Tuning a helical minibinder against a Hyphomicrobiales acylphosphatase

The target is an acylphosphatase from Hyphomicrobiales, and the sequence here may be just one domain of the protein. The site is a helical face together with its adjoining loops.

Target sequence: MTDRAIVHVTVRGRVQGVGYRAWVEDQAILNGLDGWVRNRSDGSVEALFEGPSDDVAAMVAACRMGPPSARVDAVTANPATSDQLKPRQPGGTFSVLPTL

Starting binder, 66 residues: SAKIELAKRLLEPSLREVAKLFEEIKKKYAGDPKERKREREELEEYLEPMLAYYKARIAKLEREAQ

Computed backbone of the complex, before any changes:
């Protein structure tokens, strides 16, 4: 566990109102990832994942799948910095943030 | 372990939701067998990677727990 990553993700499609954020939180907790997830007012879901690089990569790949009721049209992923973790709750808990 | 049990608990409601979606397709397209078949096939295409994902995560957690 010497290789960590921070990745910013935007998910587009039918991804709000289908349990997407709760699903993301469950997967992040399962995989021991730090970060946050939130809805955007444009209809997308935005997330930041921090953890071991292979676990972050698996989480990003899983976002293309989502929960069964979602329809994911696109996932955009980019490297991010630790400053982007600031919106989450202190103490390393994965957070669901208010809609922006 | 607790994480392996968590993975199984997350899989079960996902399978239940997929089963519910199959039933909804049967009802919604009862009069349209061609569209029913297309929708069922699309849901089956979701199911395969969902099962593969959980299988891989459980296997990883089993290795880490040994």
């Amino acid at each position: 566990m010497t290789d960590r990553a921070i990745v910013h993700v935007t998910v587009r499609g039918r991804v709000q109102g289908v349990g997407y954020r709760a699903w993301v939180e469950d997967q992040a907790i399962l995989n021991g990832l730090d970060g946050w997830v939130r809805n955007r007012s444009d209809g997308s879901v935005e997330a930041l994942f921090e953890g071991p690089s292979d676990d972050v990569a698996a989480m990003v790949a899983a976002c293309r799948m989502g929960p069964p009721s979602a329809r994911v049209d696109a996932v955009t992923a980019n490297p991010a910095t630790s400053d982007q973790l600031k919106p989450r709750q202190p103490g390393g808990t994965f957070s669901v943030l208010p809609t922006l | 372990s607790a994480k392996i049990e968590l993975a199984k608990r997350l899989l079960e409601p996902s399978l239940r939701e997929v089963a519910k979606l199959f039933e909804e397709i049967k009802k919604k397209y009862a009069g349209d067998p061609k569209e029913r078949k297309r929708e069922r096939e699309e849901l089956e295409e979701y199911l395969e990677p969902m099962l593969a994902y959980y299988k891989a995560r459980i296997a990883k957690l089993e290795r880490e727990a040994q």

On the target, the site runs from a loop patch around P67, P68 and S69, past the nonpolar M65 and L30 and the polar Q27 and N31, to the acidic D55. The binder meets it with two helices. All structures and binding effects below, however plausible, are computed predictions rather than measurements. Every substitution is in the binder, and each mutant is built from and compared with the current lead, meaning the best design so far.

1. K3→R, S14→D and P49→Q go in together. The original residues make only glancing contact: K3 with target I29 through G32, S14 with target P68, and P49 with target M65. This mutant is a keeper, predicted to bind far better, and becomes the current lead. R3 hydrogen-bonds to the backbone of target L30, D14 hydrogen-bonds to target W23 and rests against P68, and Q49 lies against target M65. Binder R57 also picks up target A58. The new bonds may help, as may removing a proline from helix 2, but the credit cannot be divided.

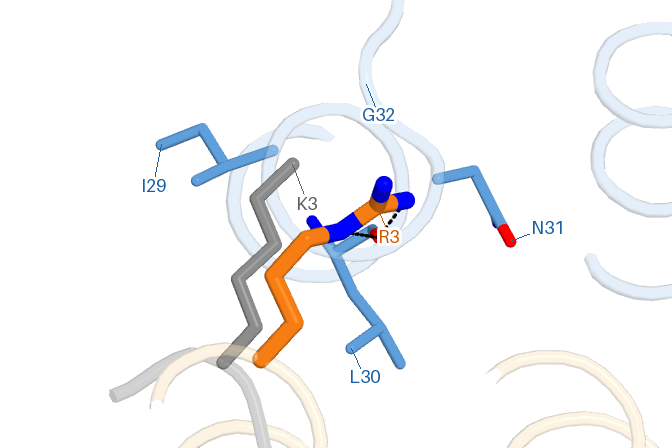
K3→R beside target I29, L30, N31 and G32, with the old side chain gray, the new one orange and target residues blue. Dashes in these pictures mark polar contacts in a single prediction; some don't hold up in repeat predictions, and the text doesn't count them.

2. E17→I replaces a helix 1 glutamate that leans on target P68 and hydrogen-bonds to S69. The predicted outcome for target engagement is essentially no change, so E17 stays. Isoleucine keeps the P68 contact without the hydrogen bond, while binder E64 ends up near the like-charged target D55. The bond to S69 looks dispensable.

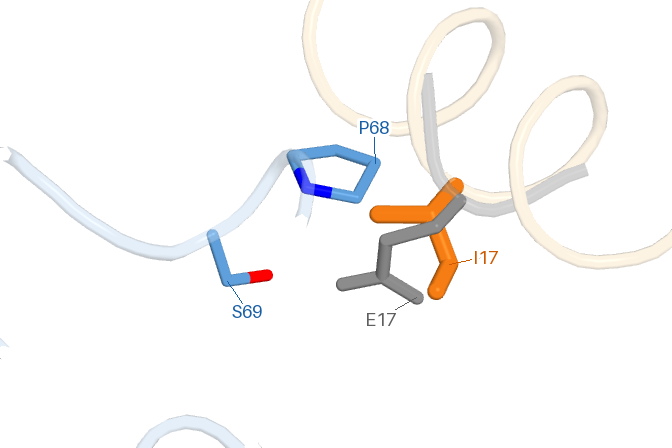
E17→I with target P68 and S69.

3. Q49→Y puts an aromatic ring on helix 2, where glutamine lies against target M65. Against the current lead, the prediction comes out far worse, and Q49 stays. The mutant cannot be placed reliably on the target, so there are no new contacts to read. Tyrosine may simply be too bulky here.

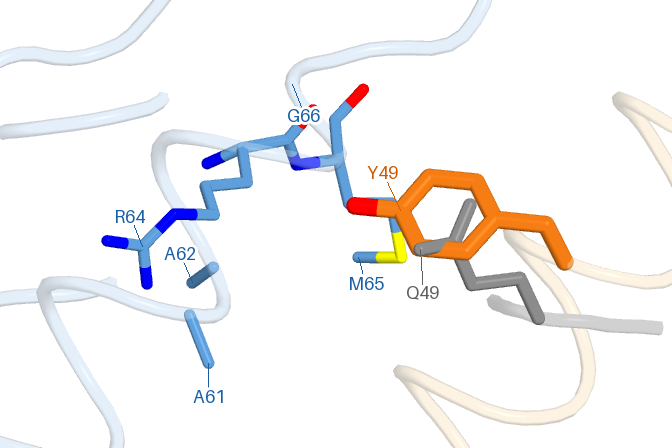
Q49→Y overlaid on the earlier design's pose, with target A61, A62, R64, M65 and G66.

4. R3→Q, Y54→R and R57→A all replace hydrogen-bonding residues. R3 bonds to the backbone of target L30 and Y54 to target Q27, while R57 bonds to target N31, forms a salt bridge with D55 and touches A58. This one is a drop, with far worse predicted binding. No dependable binding arrangement emerges. Disturbing so much of the polar network is a likely cause, though no single substitution can be blamed.

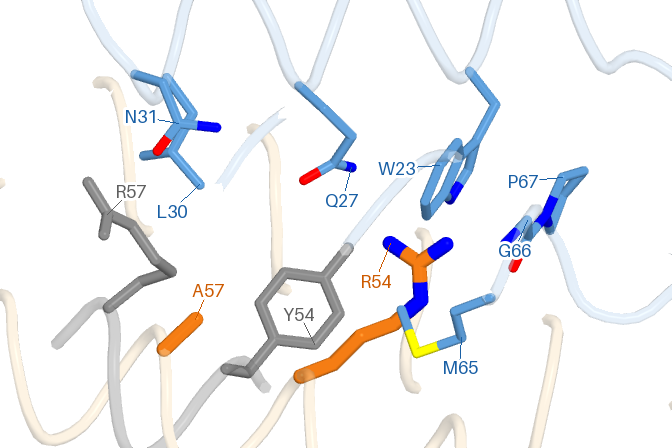
R57→A and Y54→R overlaid on the earlier design's pose, with target residues including Q27, L30 and N31.

5. V18→E changes a helix 1 valine that sits against target P68. The result is a large loss in predicted binding, and valine stays. The bound geometry becomes uncertain. A reasonable guess is that a carboxylate pressed against a proline ring gives up water without gaining a polar partner.

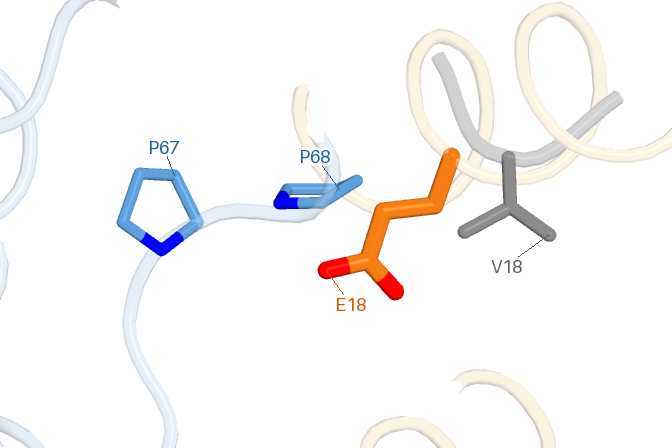
V18→E overlaid on the earlier design's pose, near target P67 and P68.

6. E17→F returns to the glutamate that touches target P68 and bonds to S69. Compared with the current lead, modelled binding is about equivalent, and the substitution is not kept. The ring lies across both target residues, without the hydrogen bond. Since glutamate, isoleucine and phenylalanine fare alike, this position seems permissive.

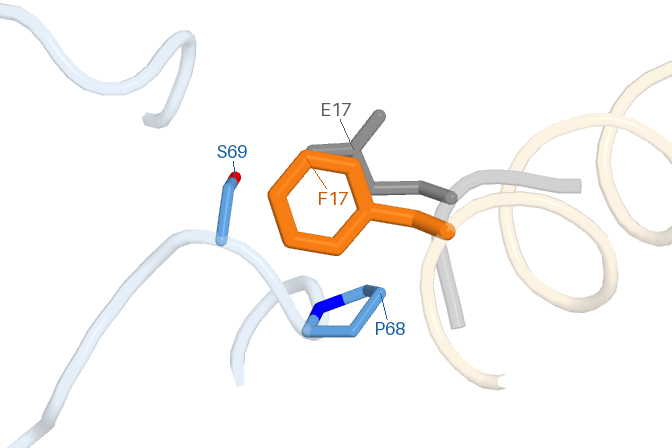
E17→F with target P68 and S69.

7. M50→F alters a helix 2 methionine that only grazes target M65 in the current lead. The mutant is predicted to bind worse and is dropped. Phenylalanine actually makes fuller contact with M65, so the contacts do not explain the loss. Perhaps a flexible chain fits this space more easily than a rigid ring.

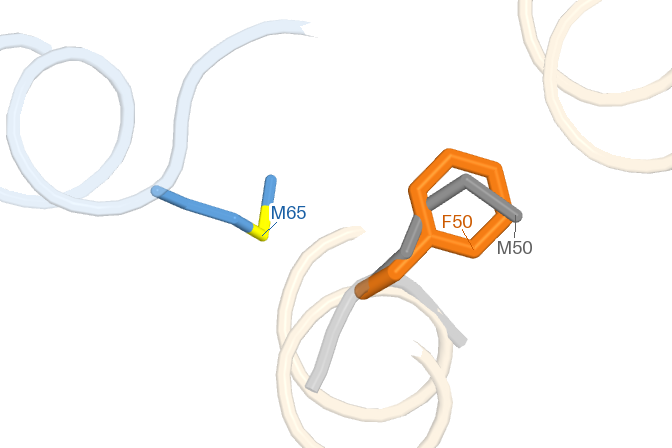
M50→F next to target M65.

8. A7→R, L21→F and Y46→F span both helices. A7 touches target L30, L21 touches target P68, and Y46 covers target M65, P67 and P68 while hydrogen-bonding to the G66 backbone. The expected effect on binding is a large loss, so none is kept. The complex is too uncertain to inspect. Phenylalanine lacks the hydroxyl for the G66 bond, and the larger residues at binder positions 7 and 21 could crowd the interface, but these effects cannot be separated.

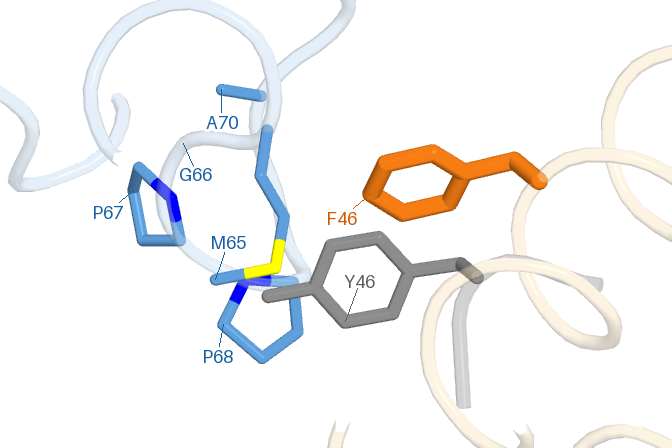
Y46→F overlaid on the earlier design's pose, with target M65 through P68 and A70.

9. R57→P replaces the helix 2 arginine that engages target N31, D55 and A58. Relative to the current lead, computed binding is far worse, and R57 stays. No trustworthy placement is found. Proline cannot supply the salt bridge or the side-chain hydrogen bond, and it lacks the backbone NH a helix uses, so both interface and fold may suffer.

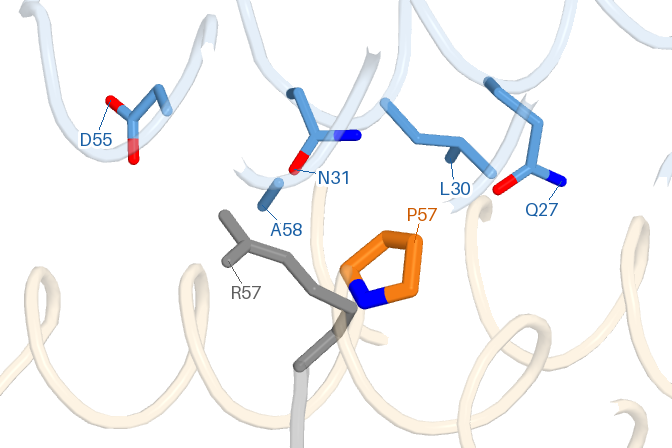
R57→P with target Q27, L30, N31, D55 and A58.

10. P13→A changes a helix 1 residue that has no consistent contact with the target. This is a keeper, predicted to bind better, and it becomes the current lead. Alanine makes no lasting contact either, so the interface offers no direct explanation. Most likely, trading a helix breaker for a good helix former steadies the segment that carries binder L10, D14 and E17.

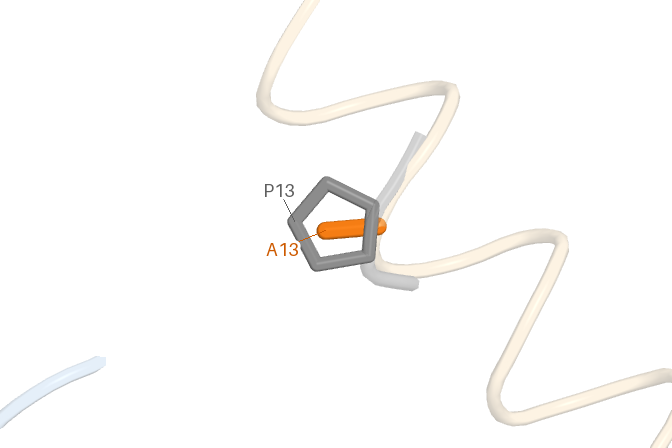
P13→A, with no target residue close enough to be drawn.

11. E39→Q, R57→W and L61→I all fall on helix 2. E39 has no regular target partner, R57 engages target N31, D55 and A58, and L61 brushes target L30. The predicted outcome is a large loss, and the set is discarded. W57 still bonds to target N31 and now touches L30, but the salt bridge is gone, and binder Y53 loses its own bond to N31. Neither Q39 nor I61 holds a target contact. Losing the arginine is the natural suspect, in line with mutants 4 and 9, although it is not isolated here.

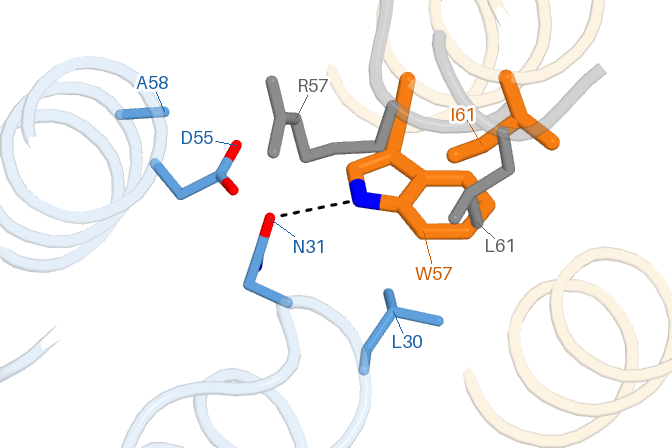
R57→W and L61→I with target L30, N31, D55 and A58.

12. L10→F, E42→D and Y46→R come as a set. L10 rests on target D26 and L30, E42 has no persistent contact, and Y46 spans target M65 through P68. Against the current lead, predicted binding is worse, so nothing carries forward. F10 keeps the same partners, and D42 still has none. R46 touches target P68 and bonds to the backbone of P67, P68 and A70, but gives up M65 and G66. Binder L6 also loses target I29 and L30, and binder R57 loses target A58. The new hydrogen bonds apparently do not make up for the lost packing.

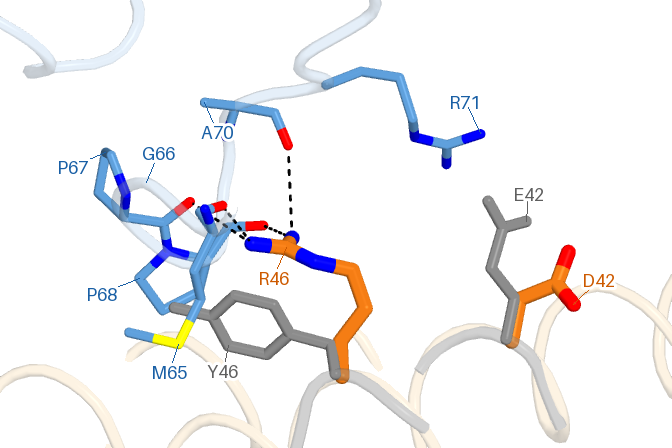
Y46→R and E42→D with target M65 through P68, A70 and R71.

13. D14→L swaps out the helix 1 aspartate that bonds to target W23 and touches P68. The prediction is no real gain or loss, and D14 stays. Leucine retains only the P68 contact. Elsewhere, binder R3 gains a bond to the target N31 backbone and binder Y54 meets target L30, while binder L10 and Y53 lose their packing against target L30 and Q27, respectively. These shifts may cancel out, and the W23 bond appears optional.

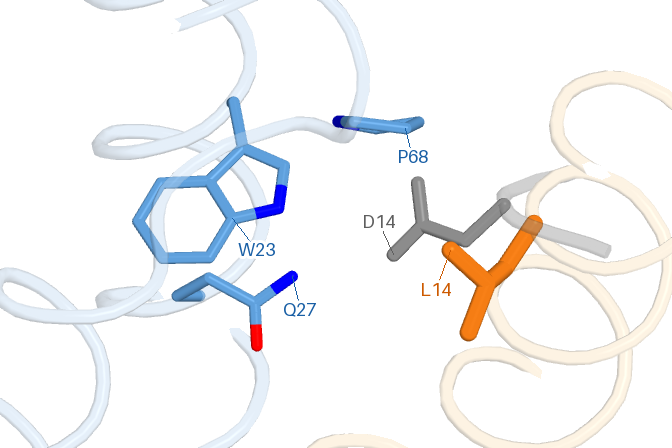
D14→L with target W23, Q27 and P68.

14. Q49→A shortens a glutamine that only skims target M65 in the current lead. The modelled effect on binding is negligible, so Q49 stays. Alanine sits against M65 despite its size. With alanine and glutamine equivalent and tyrosine far worse, any benefit at this position in mutant 1 may have come from removing proline.

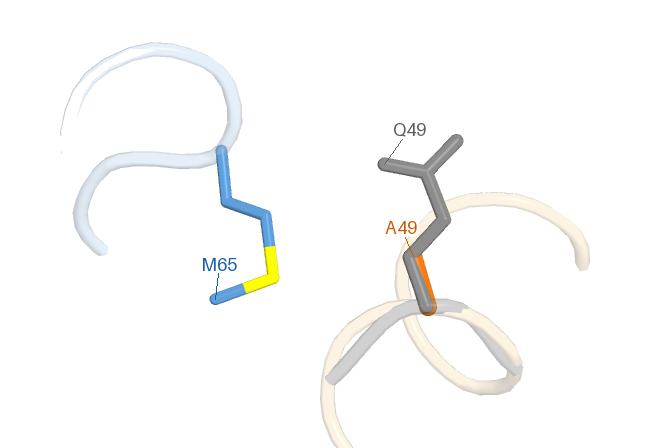
Q49→A next to target M65.

15. R3→K, D14→Q and V18→T are all on helix 1. R3 bonds to the target L30 backbone, D14 bonds to target W23, and both D14 and V18 touch target P68. Next to the current lead, the mutant is predicted to bind worse and is set aside. All three new side chains make only faint contact. Binder E39 gains a salt bridge to target R71, while binder R57 loses target A58. Small losses may be adding up, or the more polar threonine may suit P68 poorly, echoing V18→E.

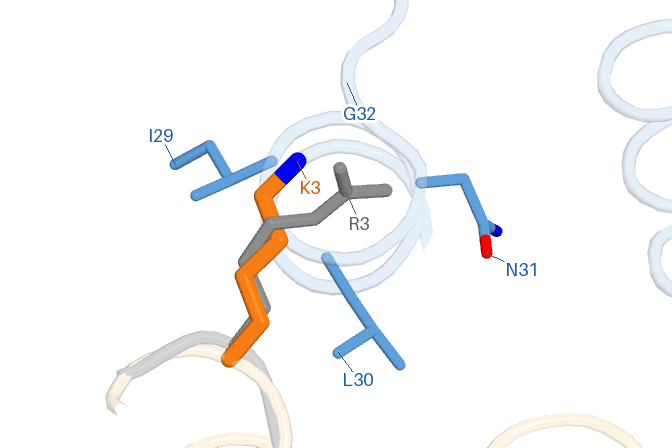
R3→K with target I29, L30, N31 and G32.

16. R3→M replaces the arginine that bonds to the backbone of target L30. Expected binding is about the same, and R3 stays. Methionine lies against L30 instead, and binder L6 loses its contact with target I29. Nonpolar contact can apparently stand in for the hydrogen bond here.

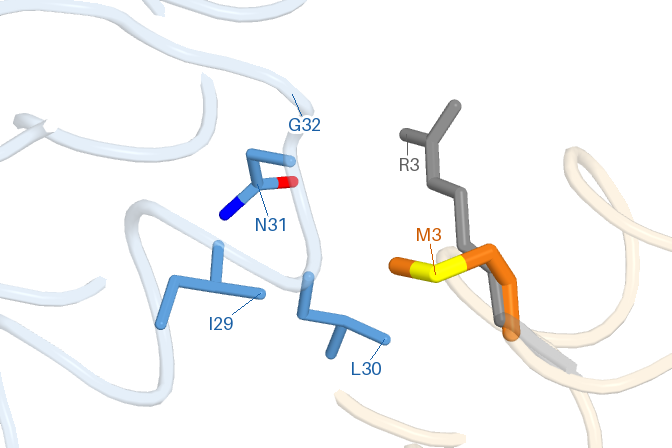
R3→M with target I29, L30, N31 and G32.

The best design overall is mutant 10, which carries K3→R, P13→A, S14→D and P49→Q. It is predicted to bind far better than the starting design, and its interface is modelled with confidence.

Final sequence: SARIELAKRLLEADLREVAKLFEEIKKKYAGDPKERKREREELEEYLEQMLAYYKARIAKLEREAQ

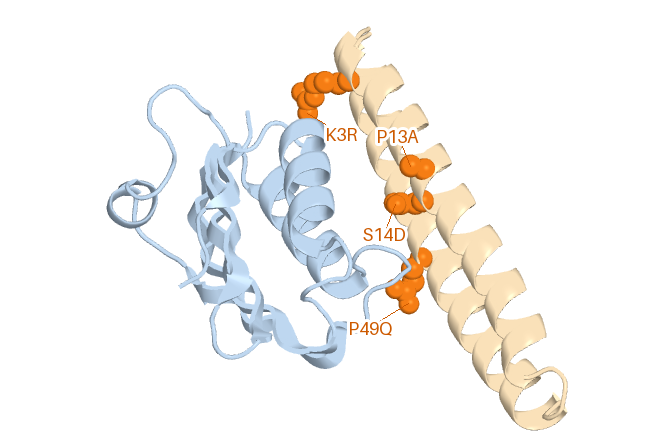
The final complex, with the target pale blue, the binder pale orange and the side chains that differ from the start as orange spheres.

So what does this target want? At the polar end of the site, the predictions favor arginine at binder position 57, where it reaches both target N31 and D55. Every mutant that replaces it fares far worse, though each also brings a proline or other substitutions. Around it, binder Y53 and Y54 hydrogen-bond to target Q27, Y53 also bonds to target N31, and binder K60 pairs with target D55. None of those three is tested alone.

Over target M65 and the neighboring loop, the predictions favor a small nonpolar residue such as valine at binder position 18, and methionine over phenylalanine at 50. They also support keeping binder L21 and Y46 there, and A7 and L10 against target L30, although that evidence comes from combined substitutions. Binder positions 3, 14 and 17 are more forgiving, each accepting a nonpolar side chain that stays in contact, and position 49 takes glutamine or alanine.

Finally, the predictions favor replacing the helical prolines at binder positions 13 and 49. They disfavor a negative charge at 18, aromatic rings at 49 or 50, and changes that give up the salt bridge from 57.